# Fitting a nanobody to an MmcQ-like protein

The surface our nanobody covers is mostly helical, with greasy side chains interspersed among acidic ones. It belongs to an MmcQ-like protein from Pedobacter. All structures and binding changes here are a computer model's predictions, not laboratory observations.

Target sequence: MITAAWIESVCLDFEGVTEHPHFDKKAFKFKNRIFATLDFERGKLSIKLSEIDQSVFCDFQPEKIYRANGAWGKQGWTIFAFNTLKSAMLIDALTLGYVMISQNKNKLS

Starting nanobody: QVQLQESGGGLVQAGGSLRLSCAASGSIGGIYFTGWYRQAPGKQREFVAISTMFRDYYAGSVKGRFTISRDNAKNTVYLQMNSLEPEDTAVYYCNVMLGIRRYWGQGTQVTVSA

Co-folded model of the target and the binder:
């Protein structure tokens, strides 16, 4: 069974990731850029993925993994209904999201 | 710095087979993630097959015809492509993650003639 605490520990194990409150959700940031948000009460994890990586997970389980609405989905935001998903797949998805955000050119201060 | 060596692309008749290879050079740990992506002229790049330490993922258009595999001792990933069709014509890109770093290949052309 996947818990919110477990998701938090996976995210915080990535180098340079910090956790921040965001209304009723938690945001995970790398260098001031959000790459994942956890909606604990709804059992949803949103991860920013490249368009091509987004397609991998959405095709795999479209009823549990889907693009966010509108422009957010086009920017790579992908929603995972994590309560029914395997932990290994969530590690895959979170890792790909982290790798993408960590390798972007970034001059935010 | 890690370098990726792609090989195995080329020209093949419809119904034929090719095997693509992507080898990572340098002193590295095991491959966590690898994948093959392709881009045909005038189309967006799409995933073909992804392999992690836990599972394999295939695009619907290639499932049953293509097989991704890996040799962790050689840090090499393969894409076996069977029953090739003209619609498989594209530049195929290797992507690997070594440790926490992700690298892309330069691409190899696959051309399937009718």
């Amino acid at each position: 069974m996947i818990t919110a605490a477990w998701i938090e520990s996976v995210c915080l194990d990535f180098e340079g990731v910090t956790e921040h409150p965001h209304f009723d959700k938690k945001a995970f940031k790398f260098k001031n850029r959000i790459f994942a948000t956890l909606d604990f009460e709804r059992g949803k994890l949103s991860i920013k993925l490249s368009e091509i990586d987004q397609s991998v997970f959405c095709d795999f389980q479209p009823e549990k993994i889907y693009r966010a609405n509108g422009a957010w989905g086009k920017q790579g935001w992908t929603i995972f209904a994590f309560n029914t998903l395997k932990s290994a797949m969530l590690i895959d998805a979170l890792t790909l999201g982290y790798v993408m955000i960590s390798q972007n050119k970034n001059k935010l201060s | 710095q890690v370098q990726l060596q792609e090989s195995g692309g080329g020209l093949v008749q419809a119904g034929g087979s090719l095997r693509l290879s992507c080898a990572a050079s340098g002193s590295i740990g095991g491959i966590y993630f690898t994948g093959w992506y392709r881009q045909a002229p005038g189309k967006q790049r799409e995933f073909v097959a992804i392999s992690t330490m836990f599972r394999d993922y295939y695009a619907g258009s290639v499932k049953g015809r293509f097989t991704i595999s890996r040799d962790n001792a050689k840090n090499t990933v393969y894409l076996q492509m069977n029953s090739l069709e003209p619609e498989d014509t594209a530049v195929y890109y290797c992507n690997v993650m070594l440790g926490i770093r992700r690298y892309w290949g330069q691409g190899t052309q696959v051309t399937v003639s009718a």

Numbering runs sequentially along each chain, without an antibody scheme. Residues marked "target" belong to the target, and all others to the nanobody. Each mutant is built from and compared with the current lead, initially the starting design.

## Mutant 1

Problem: R55 in CDR2 rests against target F60, while I100 in CDR3 grazes target V99 and Q103. What does R55M+I100T do?

Solution: Predicted affinity increases greatly, making this the current lead. M55 touches target F60, K86, A88 and M89, T100 remains peripheral, and the G60 backbone hydrogen-bonds to target D59. Uncharged methionine plausibly suits this largely greasy patch, though neither replacement is tested alone.

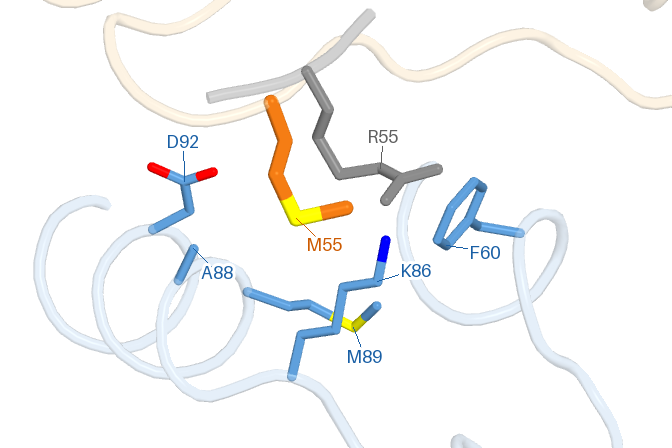
R55M near target F60, K86, A88 and M89, with the old side chain gray, the new orange and target residues blue. These views use one predicted model apiece and draw its polar contacts as dashes; the description keeps to bonds found in a majority of the models.

## Mutant 2

Problem: Y32 in CDR1 and Y57 in CDR2 both hydrogen-bond to target D92. Y57 also lies against target V56, F57, F60 and M89, and T100 makes only glancing contacts. How does Y32D+Y57M+T100H fare?

Solution: It is far less likely to bind, by the model. H100 reaches target Y98 and V99, but D32 disengages and M57 loses target M89 and D92. Removing both tyrosine hydrogen bonds may be the cost.

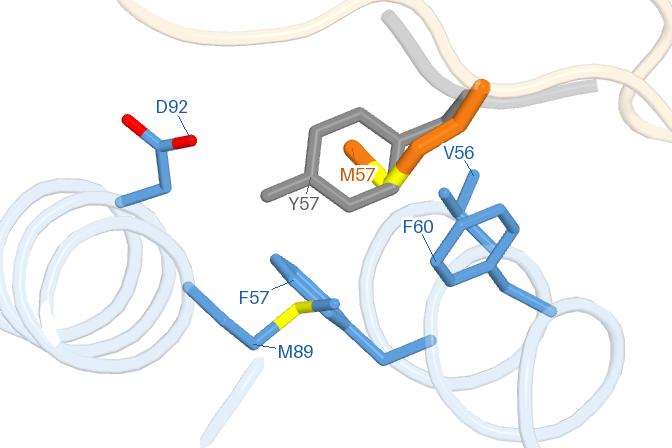
Y57M amid target V56, F57, F60, M89 and D92.

## Mutant 3

Problem: Y57 spans greasy residues and target D92, A59 brushes target D59, and R102 in CDR3 forms a salt bridge with target D53. What follows from Y57N+A59V+R102Q?

Solution: This is expected to hurt badly, and no reliable pose emerges. Losing both an aromatic ring and a charge pair could explain it.

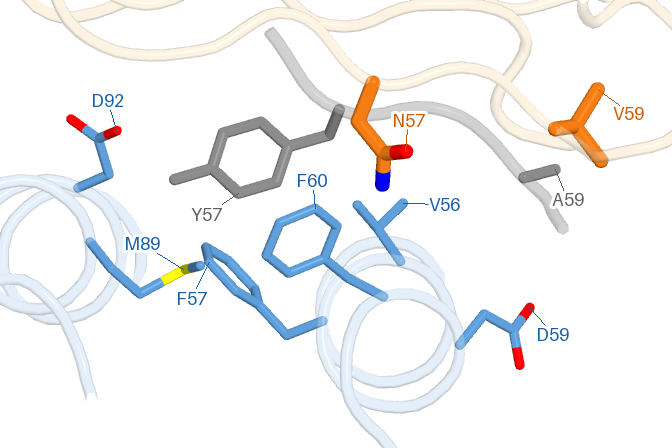
Y57N+A59V with target F57, D59, F60 and D92.

## Mutant 4

Problem: I31 in CDR1 has no lasting contact, while M97 in CDR3 touches target L96 and V99. What about I31F+M97V?

Solution: Predicted affinity is about unchanged, so the current lead stays. F31 remains unengaged, V97 keeps only target V99, and T100 gains target Y98. Methionine's extra reach seems dispensable.

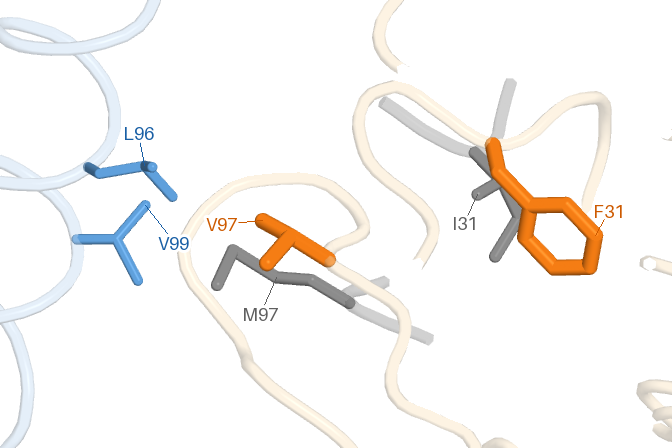
I31F+M97V with target L96 and V99.

## Mutant 5

Problem: Y32 and T52 hydrogen-bond to target D92, and F54 in CDR2 rests on target A88 and I91. Where does Y32L+T52S+F54Y take us?

Solution: The combination is predicted to strengthen binding and becomes the current lead. S52 keeps its hydrogen bond and Y54 its packing. L32 disengages and G60 loses its bond, while F33 settles against target D92 and T95. These contacts leave the gain unexplained.

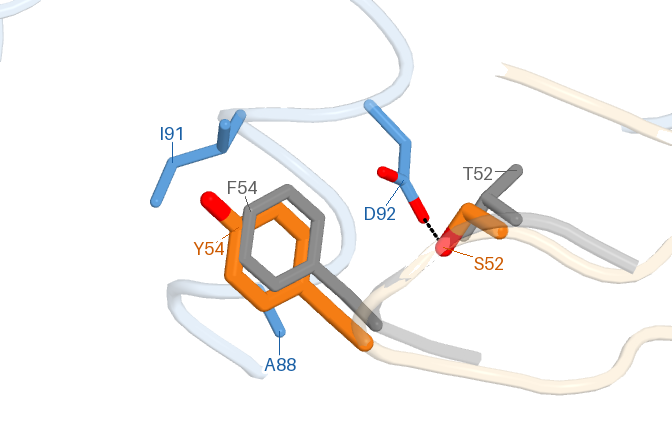
T52S+F54Y beside target A88, I91 and D92.

## Mutant 6

Problem: Neither I31 nor M53 in CDR2 steadily touches the target. Does I31F+M53K matter?

Solution: It is about equally likely to bind, by the model, and is not kept. Both new side chains stay unengaged, which probably explains the tolerance.

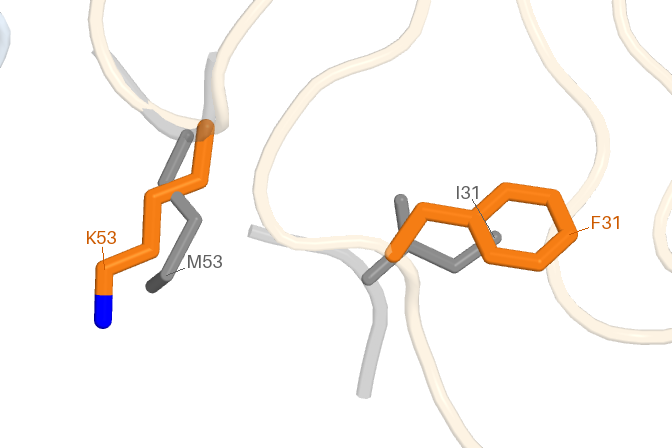
I31F+M53K, with no target residue near enough to draw.

## Mutant 7

Problem: S52 hydrogen-bonds to target D92, and Y58 in CDR2 skims target F60. What does S52D+Y58F bring?

Solution: Predicted affinity decreases sharply, and the model cannot place the nanobody with confidence. Aspartate would face another carboxylate, so repulsion is a likely cause.

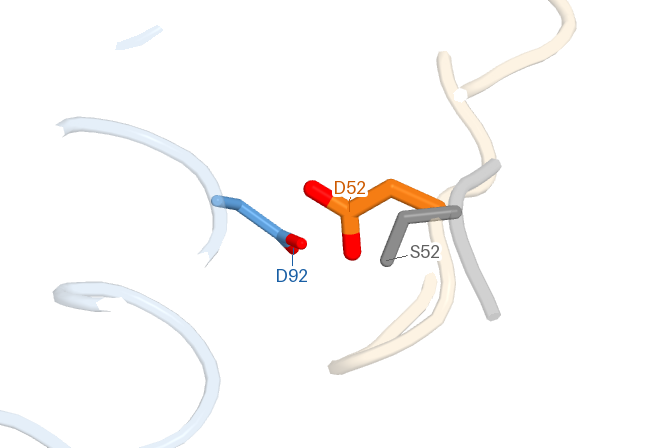
S52D near target D92, overlaid on the earlier pose.

## Mutant 8

Problem: In CDR2, I50 touches target V56, S52 bonds to target D92, and M55 covers target F60, K86, A88 and M89. How does I50A+S52N+M55F compare?

Solution: It is predicted to weaken binding greatly. A50 hardly reaches target V56, N52 touches target D92 without a hydrogen bond, and F55 loses target F60. The loop apparently fits less snugly.

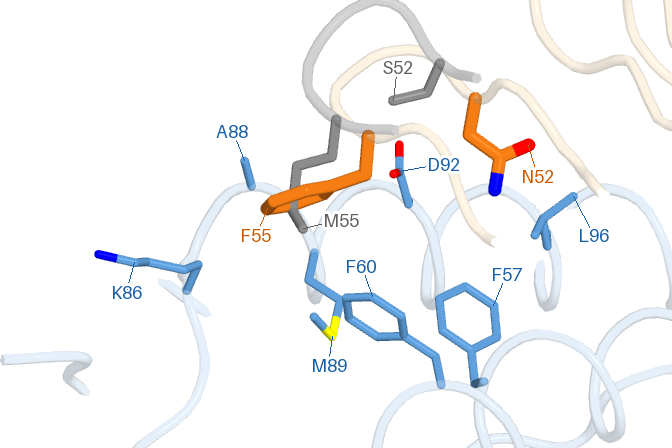
S52N+M55F near target F60, M89 and D92.

## Mutant 9

Problem: Y57 bonds to target D92 amid greasy neighbors, and R102 pairs with target D53. What happens with Y57R+R102F?

Solution: Binding becomes far less likely, by the model, with no trustworthy pose. Arginine probably suits those greasy neighbors poorly, and phenylalanine cannot form a salt bridge.

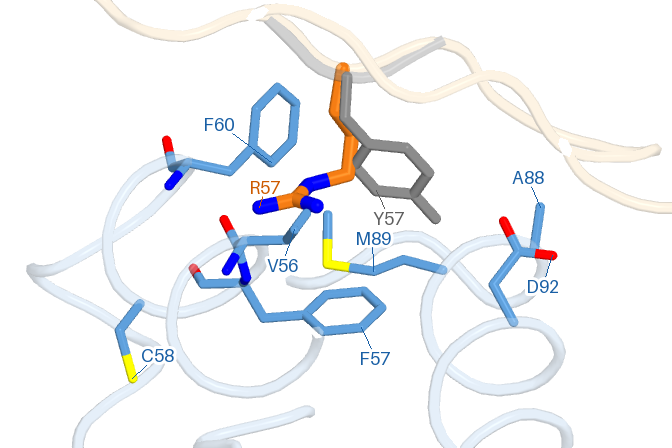
Y57R near target F57, F60 and D92, overlaid on the earlier pose.

## Mutant 10

Problem: I50 meets target V56, S52 bonds to target D92, and Y54 covers target A88 and I91. What comes of I50V+S52Y+Y54D?

Solution: A large decrease in affinity is predicted. Y52 still bonds to target D92, but the nanobody shifts, V50 makes only faint contacts and D54 disengages. Tyrosine may be too bulky at 52 for the earlier arrangement.

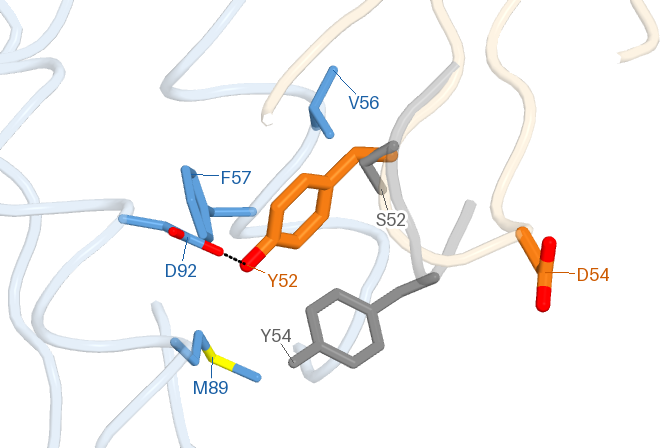
S52Y+Y54D with target V56, F57 and D92, the old binder overlaid on the new pose.

## Mutant 11

Problem: S52 bonds to acidic target D92, and G99 in CDR3 grazes target V99. What would you expect of S52R+G99S?

Solution: The pair is expected to hurt severely, and the pose is uncertain. Arginine offers a complementary charge but may not fit serine's space. Losing glycine's flexibility could also contribute.

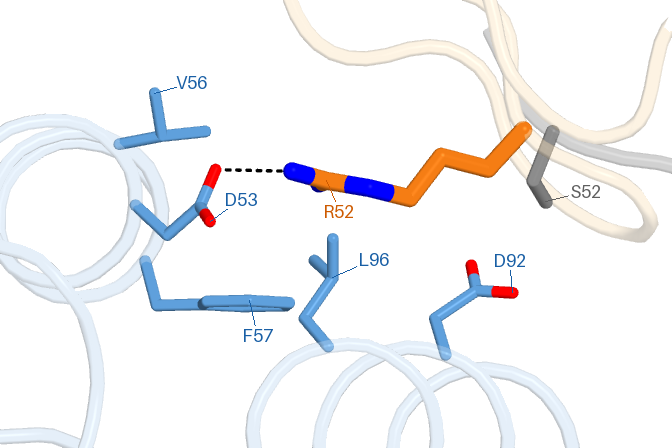
S52R near target F57, D92 and L96.

## Mutant 12

Problem: A59 brushes target D59. In the current lead, T100 touches target V99 and hydrogen-bonds to target Q103 through backbone and side chain. How does A59N+T100N perform?

Solution: Predicted affinity decreases. N59 has no stable contact, and N100 bonds to target Y98 instead. That link may not repay the loss of target Q103.

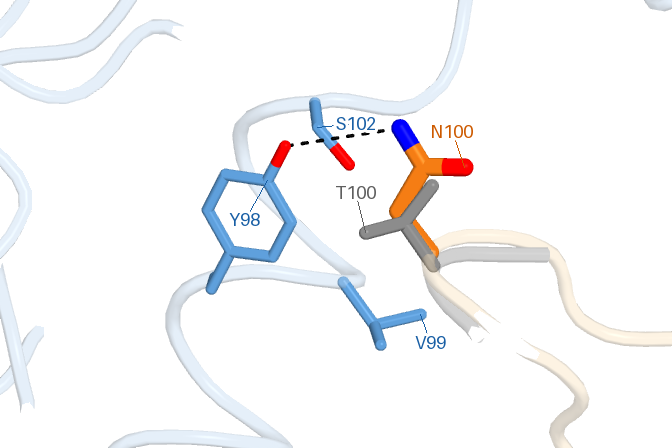
T100N near target Y98, V99 and S102, the old binder overlaid on the new pose.

## Mutant 13

Problem: Y57 contacts target F57, F60, M89 and D92, while M97 touches target L96 and V99. What is the effect of Y57R+M97H?

Solution: It is predicted to weaken binding drastically and yields no dependable pose. Both replacements put polar groups against greasy surfaces, and the parallel with mutant 9 casts suspicion on Y57R.

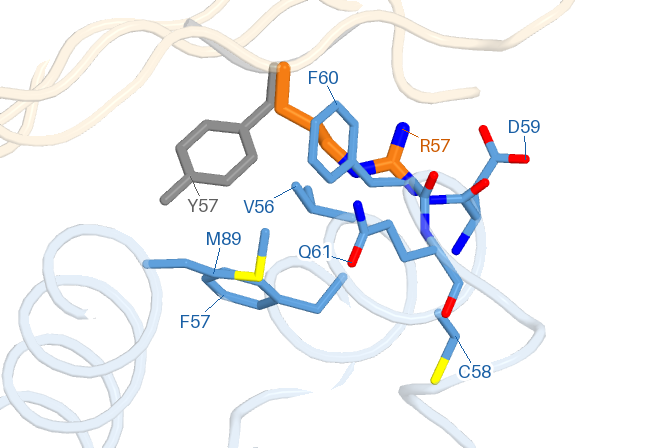
Y57R near target F57, D59 and F60, overlaid on the earlier pose.

## Mutant 14

Problem: F33 in CDR1 covers target D92, T95 and L96, M55 reaches target F60, and T100 bonds to target Q103. What about F33A+M55L+T100I?

Solution: This mutant is less likely to bind, by the model. A33 disengages, L55 loses target F60, and the bonds from S52 and position 100 disappear. New contacts, including an L55 backbone bond to target D92, apparently cannot compensate.

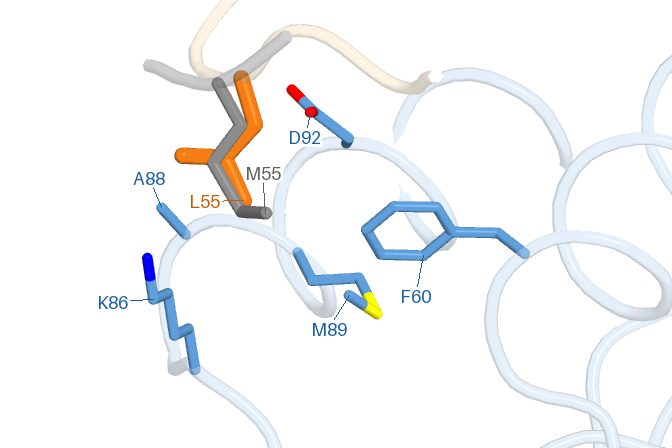
M55L among target F60, K86, A88, M89 and D92.

## Mutant 15

Problem: D56 in CDR2 skims target F60, and Y57 both packs and bonds to target D92. How does D56L+Y57W turn out?

Solution: It is expected to hurt greatly. L56 is unengaged, yet W57 keeps the hydrogen bond and most packing. M55, T100 and framework W104 each lose a contact, so the larger ring may disturb the seating, though the contacts hardly explain so large a drop.

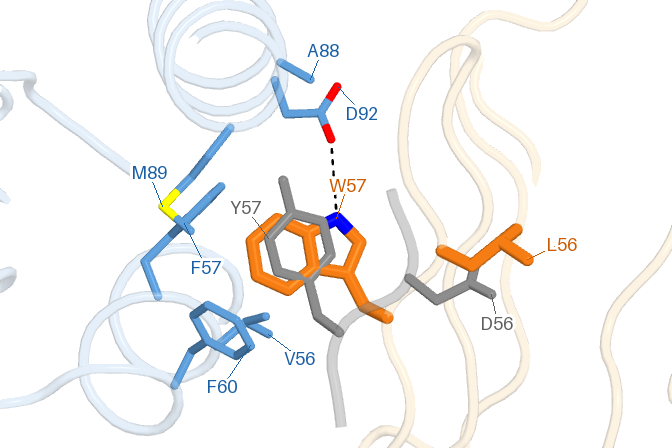
D56L+Y57W near target F57, F60 and D92.

## Mutant 16

Problem: D56 lies at the edge of target F60, and M97 rests on target L96 and V99. What does D56I+M97V do?

Solution: Predicted affinity increases, giving a new current lead. I56 makes no steady contact, V97 keeps target V99, and T100 trades that residue for target Y98 and S102. Mutant 4, which included M97V, was neutral, so removing a negative charge near an acidic surface may matter, but the backgrounds differ.

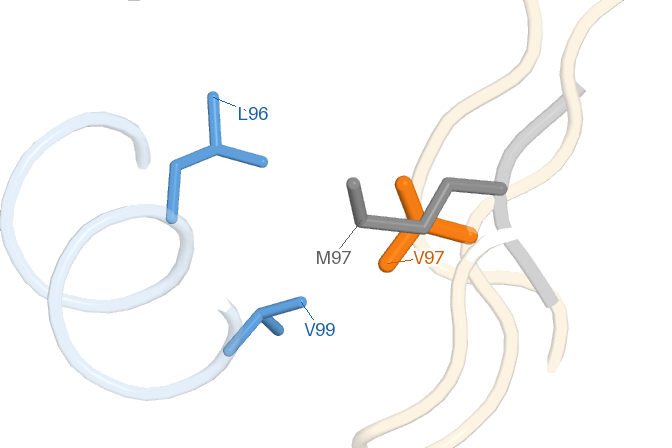
M97V beside target L96 and V99.

## Mutant 17

Problem: L32 grazes target T95, F33 covers target D92, T95 and L96, and Y57 spans target V56, F57, F60, M89 and D92. How does L32D+F33L+Y57L fare?

Solution: The model predicts much weaker binding. L33 keeps only target L96, L57 only target V56 and F60, and D32 brushes like-charged target D92. Leucines probably cannot match the rings' breadth, and the tyrosine hydrogen bond is gone.

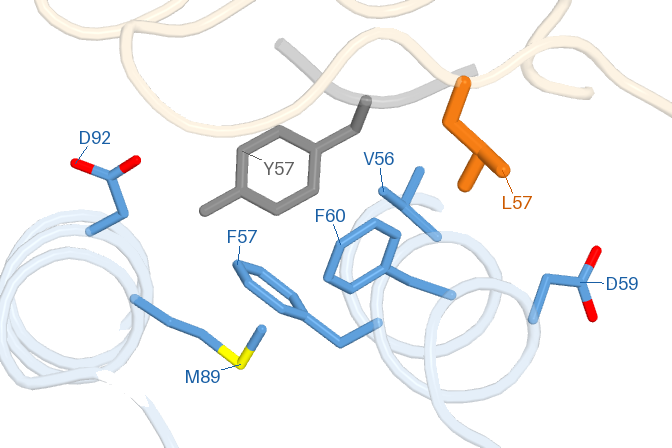
Y57L amid target V56, F57, F60, M89 and D92.

## What this target wants

Mutant 16 is the best design, carrying Y32L+T52S+F54Y+R55M+D56I+M97V+I100T. It has a confidently modelled interface and is far more likely to bind than the start, by the model.

Final sequence: QVQLQESGGGLVQAGGSLRLSCAASGSIGGILFTGWYRQAPGKQREFVAISSMYMIYYAGSVKGRFTISRDNAKNTVYLQMNSLEPEDTAVYYCNVVLGTRRYWGQGTQVTVSA

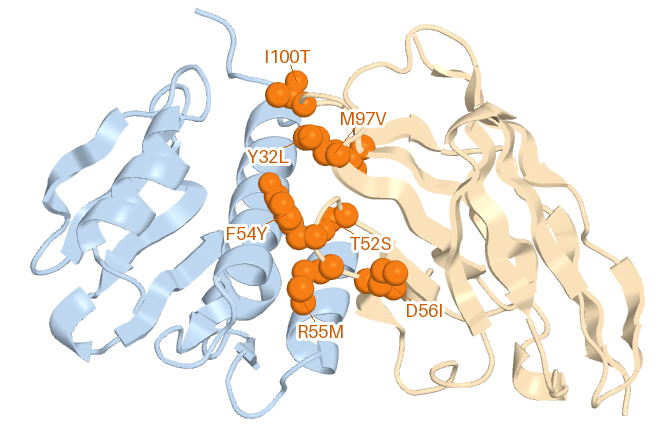
The final complex, target pale blue and nanobody pale orange, with changed side chains as orange spheres.

Because replacements always came in groups, individual preferences are inferences. The predictions favor tyrosine at 57, covering target V56, F57, F60 and M89 while bonding to target D92, and a small hydroxyl at 52 bonding to that same aspartate. Around them, they favor aromatic rings at 33 and 54, flexible methionine at 55 and isoleucine at 50.

In CDR3, they favor a modest hydrophobic side chain at 97, threonine at 100 near target Q103, and arginine at 102 paired with target D53. Framework Y37 and W104 cover target I52, and F47 covers target V56. Positions 31 and 53 appear tolerant.

The predictions argue against replacing Y57, putting bulk or charge at 52, shrinking F33, giving up the R102 salt bridge, or adding acidic side chains near target D92.